Scientist: The target is a DUF4363 domain-containing protein from a Pyrinomonadaceae bacterium, and the binder is a nanobody. Numbering is sequential along each chain, rather than by an antibody scheme.

Target: MKKLLLPIALLSCLAFAGCSKDAEIESFITEFETVTQTMTSKIESGDAEGAKKVFDEKKESLKASWDGIKGARGFQVSEESKKKLMASVTKNVTALSGAVMKGAMKGGNANDMKSLLKEYQDIFKM

Starting nanobody: QVQLQESGGGLVQAGGSLRLSCAASGSISSYVAMGWYRQAPGKQREFVAISVVELIFYAGSVKGRFTISRDNAKNTVYLQMNSLEPEDTAVYYCNVHRADGEYWGQGTQVTVSA

What is the site like?

Colleague: It is almost entirely helical. The nanobody's CDR2 lies against a largely hydrophobic surface that includes the target's W66, M86, V89, V93 and F124, with K118, Q121 and K125 alongside. CDR1 reaches the target's S97 and M101, CDR3 meets T90, and the framework touches K83 and M86. All the structures and binding changes here are computed predictions, not laboratory measurements.

Scientist: Does E54G, in the nanobody's CDR2, push affinity up or down?

Colleague: Down, by prediction. E54 forms salt bridges with the target's K118 and K125, and its backbone hydrogen-bonds to Q121. Glycine removes the charge and frees the backbone, and either could matter. The mutant has no reliable pose to inspect, and the starting design remains the parent sequence.

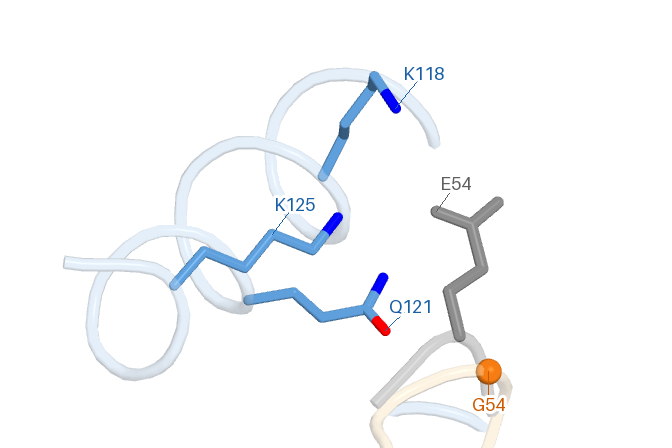
E54G laid onto the parent's pose near K118, Q121 and K125, with the old side chain gray, the new one orange and target residues blue. Only one of the repeated predictions is pictured each time, with dashes for its possible hydrogen bonds; the description keeps to bonds found in a majority of the models.

Scientist: I need a binder at least as good as the parent sequence. Does L55Y, also in CDR2, clear that bar?

Colleague: No, it is predicted to fall far short. L55 rests against the target's Q121, F124 and K125, whereas the tyrosine mutant cannot be placed with confidence. A long, rigid ring may not fit where leucine does.

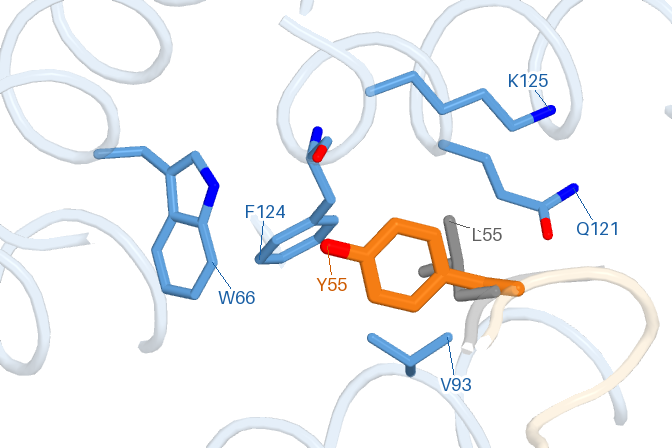
L55Y laid onto the parent's pose, with the target's W66, V93, Q121, F124 and K125.

Scientist: Would Y31R, in CDR1, be a gain or a loss?

Colleague: A large predicted loss. Y31 lies against the target's S97 and M101, and with arginine no dependable pose emerges. A flexible, charged side chain is plausibly a poor substitute for a ring beside methionine.

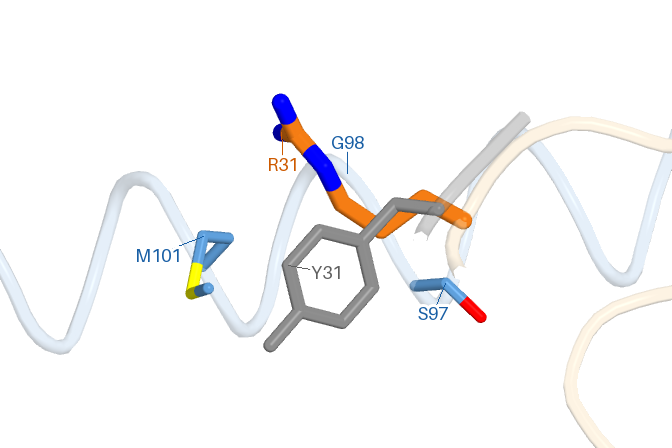
Y31R beside the target's S97, G98 and M101.

Scientist: Would A99V, in CDR3, make the binder better?

Colleague: Probably, yes; predicted binding improves. A99 has no consistent contact with the target, while valine just grazes its T94, A95 and G98. A little extra nonpolar surface may help at the rim, though such light contact is a thin explanation. A99V joins the parent sequence.

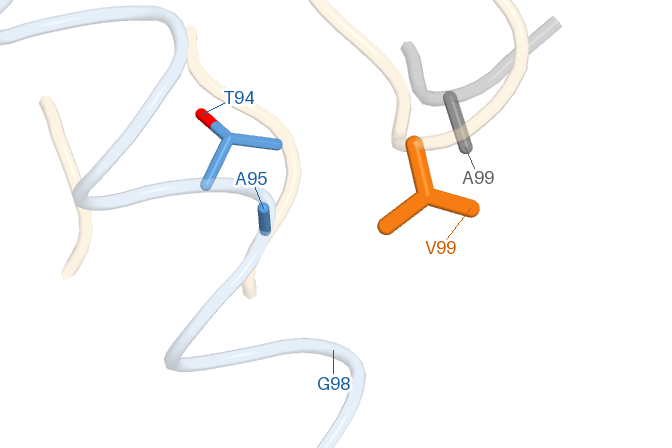
A99V with the target's T94, A95 and G98.

Scientist: Would you expect L55W to loosen the binder's hold?

Colleague: Yes, the modelled hold loosens greatly. In the current parent, L55 sits against the target's Q121 and F124; tryptophan leaves the pose uncertain. Together with tyrosine, this suggests a space suited to leucine and too tight for large aromatics.

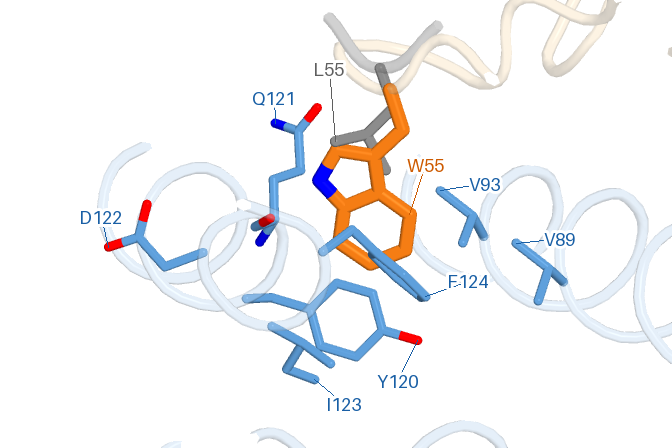
L55W laid onto the parent's pose, among target residues including V89, V93, Y120, Q121 and F124.

Scientist: After E54H, does the nanobody bind more or less avidly?

Colleague: Much less avidly, the prediction says. E54 here pairs with the target's K118 and hydrogen-bonds to Q121 through its backbone. Histidine merely leans on Q121, and the pose shifts, taking the nanobody's Y31 off S97 and M101. Both replacements at 54 remove the negative charge, so I infer that it matters.

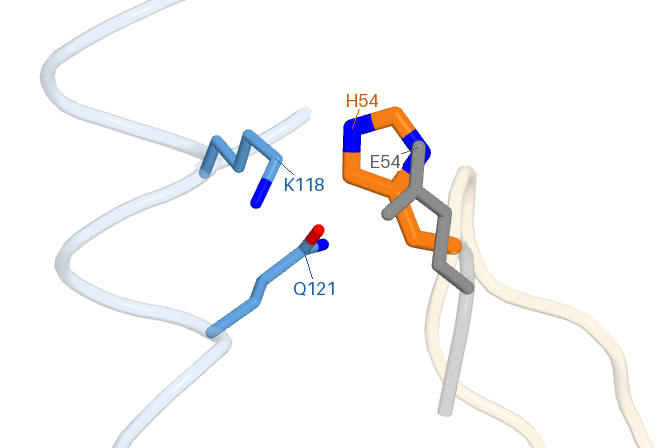
E54H with the target's K118 and Q121.

Scientist: What's your opinion of Y31W: affinity up or down?

Colleague: Sharply down, as modelled. Y31 now touches the target's L117 as well as S97 and M101, but the tryptophan mutant finds no convincing pose. Being aromatic is apparently not enough, and the double ring may be too broad.

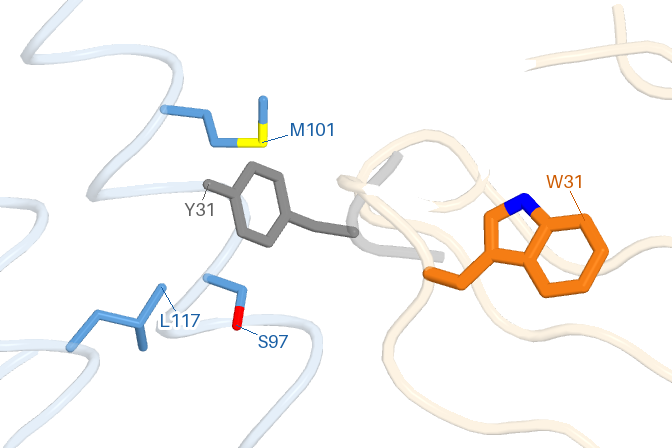
Y31W near the target's S97, M101 and L117.

Scientist: Does V52I, in CDR2, at least match the parent sequence?

Colleague: Yes, and it is predicted to surpass it. V52 contacts the target's V93, and isoleucine keeps that contact while reaching T90 too. The added carbon probably fills space against the helix without giving up the branched, nonpolar shape. The parent sequence now carries V52I/A99V.

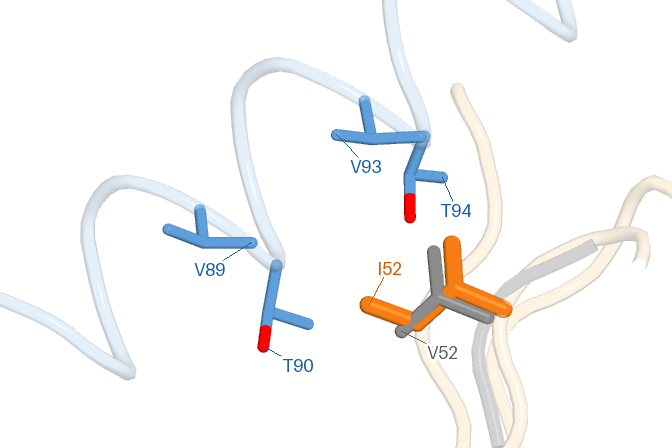
V52I with the target's V89, T90, V93 and T94.

Scientist: Is I50F, in the same loop, a gain or a loss for binding?

Colleague: A heavy loss in the prediction. Both side chains touch the target's T90, but with phenylalanine the nanobody shifts. Its V32 picks up T94, while Y31 loses contact with S97 and M101, including a backbone hydrogen bond to S97 present in this parent. The ring may be too bulky to sit where isoleucine does.

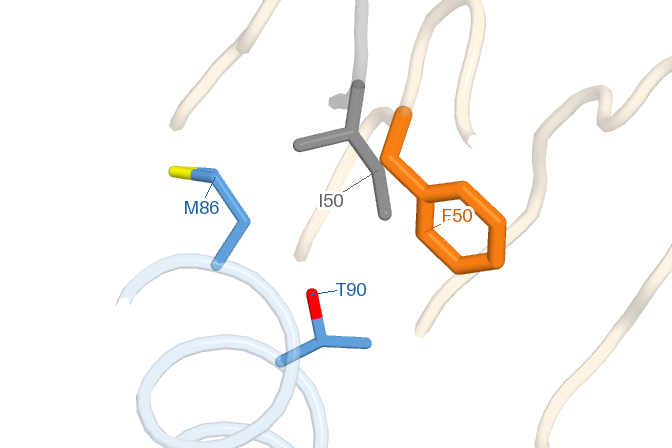
I50F beside the target's M86 and T90.

Scientist: Would V53D, also in CDR2, improve the binder?

Colleague: Probably not; predicted binding looks unchanged. V53 rests on the target's Q121, and aspartate keeps that contact and adds a hydrogen bond. The pose moves, so the nanobody's Y31 leaves S97 and M101 while V32 settles on S97, G98 and M101. Gains and losses may cancel, and the parent keeps valine.

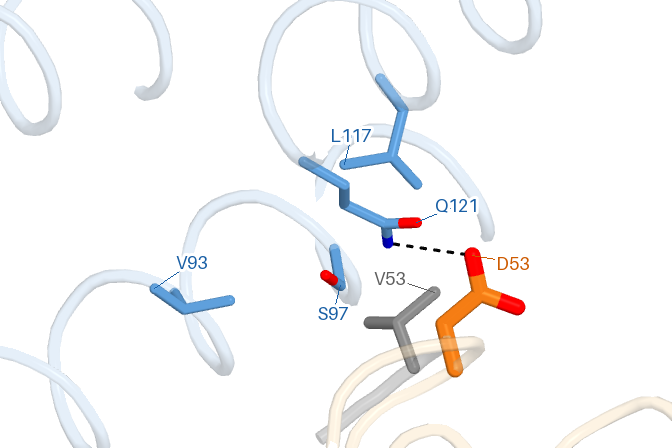
V53D with the target's V93, S97, L117 and Q121.

Scientist: Would you expect D100G, in CDR3, to loosen the hold?

Colleague: No, the computed hold is about the same. Neither aspartate nor glycine makes a lasting contact with the target, which probably explains the indifference. The mutation is not carried forward.

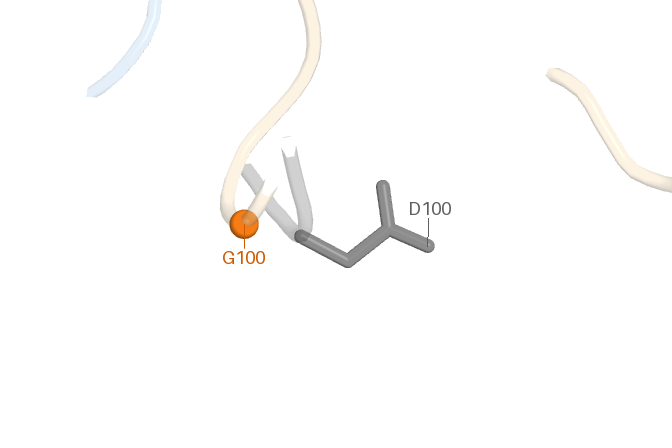
D100G, with no target residue near enough to be drawn.

Scientist: With Y31F, is binding more or less avid?

Colleague: Apparently neither, in the prediction. Y31 contacts the target's S97, M101 and L117, whereas phenylalanine only brushes M101 in a shifted pose. The nanobody's E54 loses its salt bridge to K118, and H97 leaves T90. In possible compensation, its V32 gains S97, G98 and M101, and its E46 moves away from the target's like-charged E79. An equal outcome can hide a different interface. Tyrosine stays.

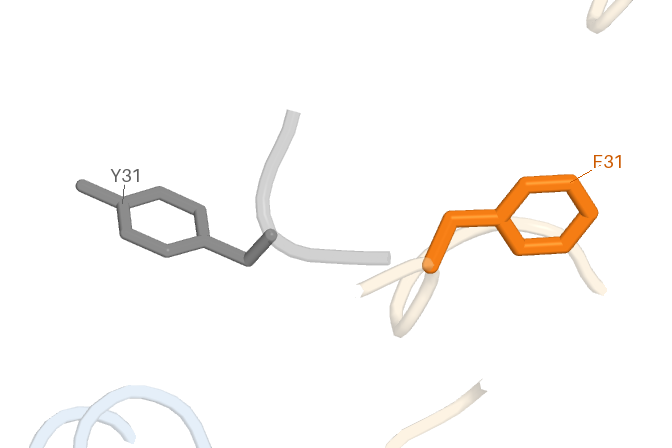
Y31F with the old binder laid onto the new pose, and no target residue near enough to be drawn.

Scientist: Which way does V53T move the affinity?

Colleague: Far down, by prediction. Threonine trades valine's packing against the target's Q121 for a hydrogen bond, and the nanobody's Y31 loses its backbone bond to S97. Aspartate both bonded to Q121 and stayed packed against it, so a hydrogen bond alone may not replace that packing. The contacts hardly account for so large a drop, though.

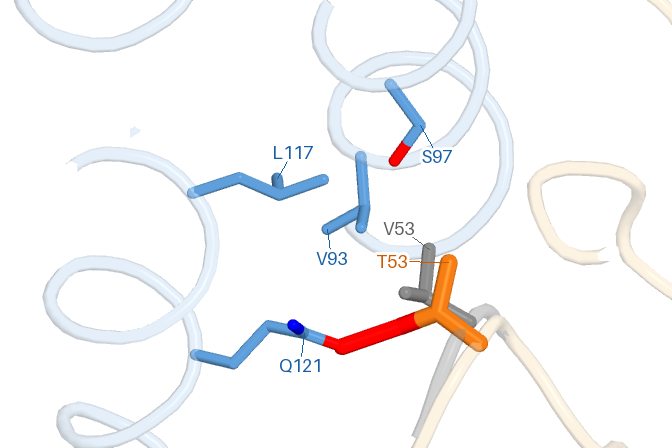
V53T with the target's V93, S97, L117 and Q121.

Scientist: Does V53M clear the bar set by the parent sequence?

Colleague: No, its predicted binding falls short. Methionine reaches beyond the target's Q121 to S97 and L117. The nanobody's Y31 loses S97 and M101, while V32 gains them along with T94. The longer side chain may crowd Y31, but a similar exchange came with aspartate at no cost, so the cause is uncertain.

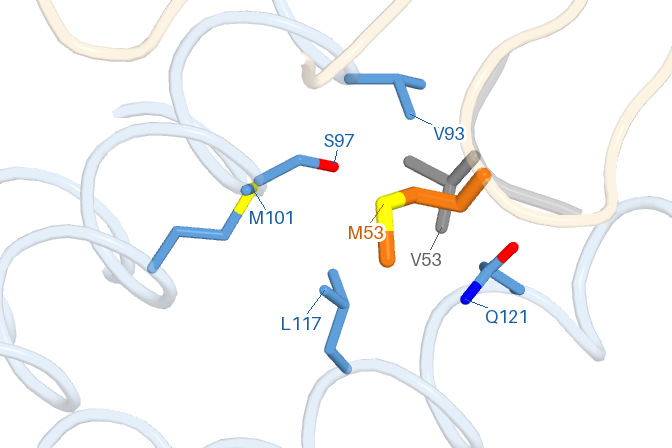
V53M among the target's V93, S97, M101, L117 and Q121.

Scientist: Would I52Q be a gain or a loss?

Colleague: A large loss, as computed. I52 lies against the target's T90 and V93. Glutamine still touches V93 and hydrogen-bonds to T90 and T94, but the nanobody's I50 comes off T90 and Y31 loses its backbone bond to S97. An amide must shed water to form those bonds, and they probably don't repay the lost nonpolar fit.

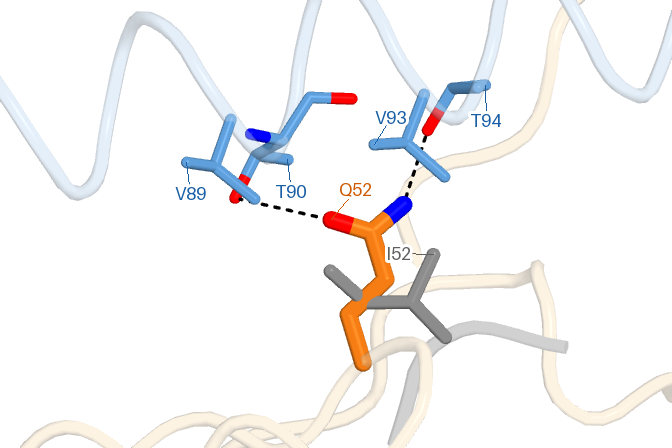
I52Q with the target's V89, T90, V93 and T94.

Scientist: Would F57W, in CDR2, make the binder better?

Colleague: Probably not; it looks much worse in the prediction. F57 nestles among the target's W66, M86, V89 and F124. Tryptophan keeps the others but loses F124, and the nanobody's V32 replaces Y31 on S97 and M101. I infer that this hydrophobic cluster fits a phenyl ring better than a larger one.

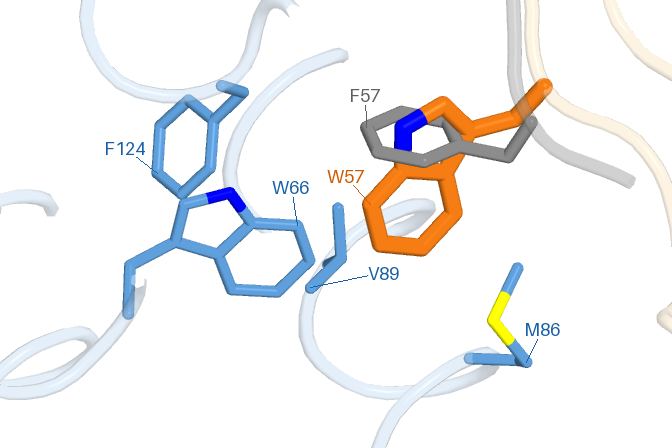
F57W among the target's W66, M86, V89 and F124.

Scientist: Should I expect I52N to loosen the hold?

Colleague: Yes, it is expected to loosen a great deal. Isoleucine covers the target's T90 and V93, while asparagine yields no trustworthy pose. Both amides fare badly compared with isoleucine, which points to a need for nonpolar packing here.

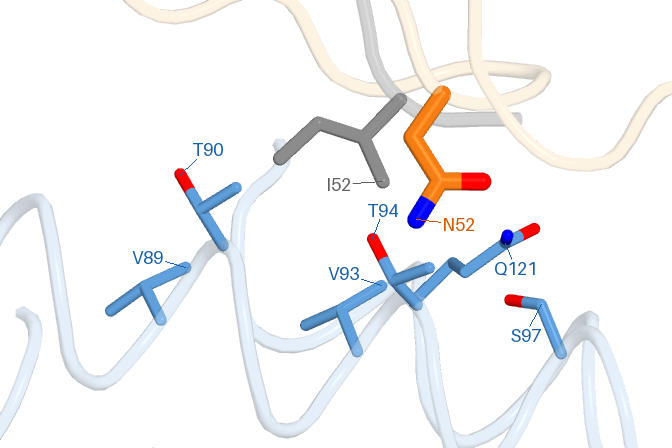
I52N near the target's V89, T90, V93, T94, S97 and Q121.

Scientist: After I50Q, does the nanobody bind more or less avidly?

Colleague: Less avidly, the model suggests. Glutamine replaces isoleucine's packing on the target's T90 with a hydrogen bond and reaches M86. Meanwhile the nanobody's Y31 loses its backbone bond to S97, and H97 leaves T94. The predicted cost is smaller than with phenylalanine, but compact, nonpolar isoleucine seems to suit this spot best.

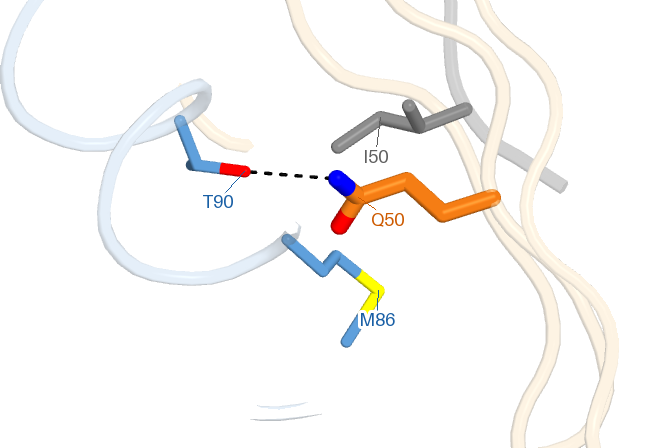
I50Q beside the target's M86 and T90.

Scientist: Which design comes out best overall?

Colleague: The V52I/A99V mutant, with a confidently modelled interface and far better predicted binding than the starting nanobody.

Final sequence: QVQLQESGGGLVQAGGSLRLSCAASGSISSYVAMGWYRQAPGKQREFVAISIVELIFYAGSVKGRFTISRDNAKNTVYLQMNSLEPEDTAVYYCNVHRVDGEYWGQGTQVTVSA

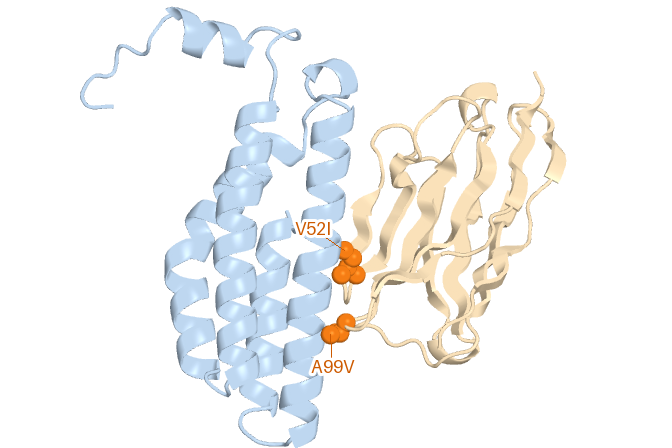
The whole final complex, with the target pale blue, the nanobody pale orange and the V52I/A99V side chains as orange spheres.

Scientist: So what does this target want from a binder?

Colleague: The predictions favor closely fitted, nonpolar side chains in CDR2: I50 on the target's T90, I52 on T90 and V93, L55 on Q121 and F124, and F57 among W66, M86, V89 and F124. They also favor a negative charge at nanobody position 54, facing the target's K118. At 53, valine sits well on Q121, and aspartate is tolerated with a change of pose.

Outside CDR2, they favor tyrosine at 31 against the target's S97, M101 and L117, with phenylalanine an equal alternative in a shifted pose. Valine is preferred to alanine at 99, and 100 accepts glycine. The nanobody's Q44, F47 and H97 also touch the target, but their importance is untested.

They disfavor larger aromatics at 31, 50, 55 and 57, arginine at 31, amides at 50 and 52, threonine or methionine at 53, and losing the acid at 54. On this surface, the predictions reward small additions of nonpolar bulk at 52 and 99, while trading packing for hydrogen bonds tends to cost binding.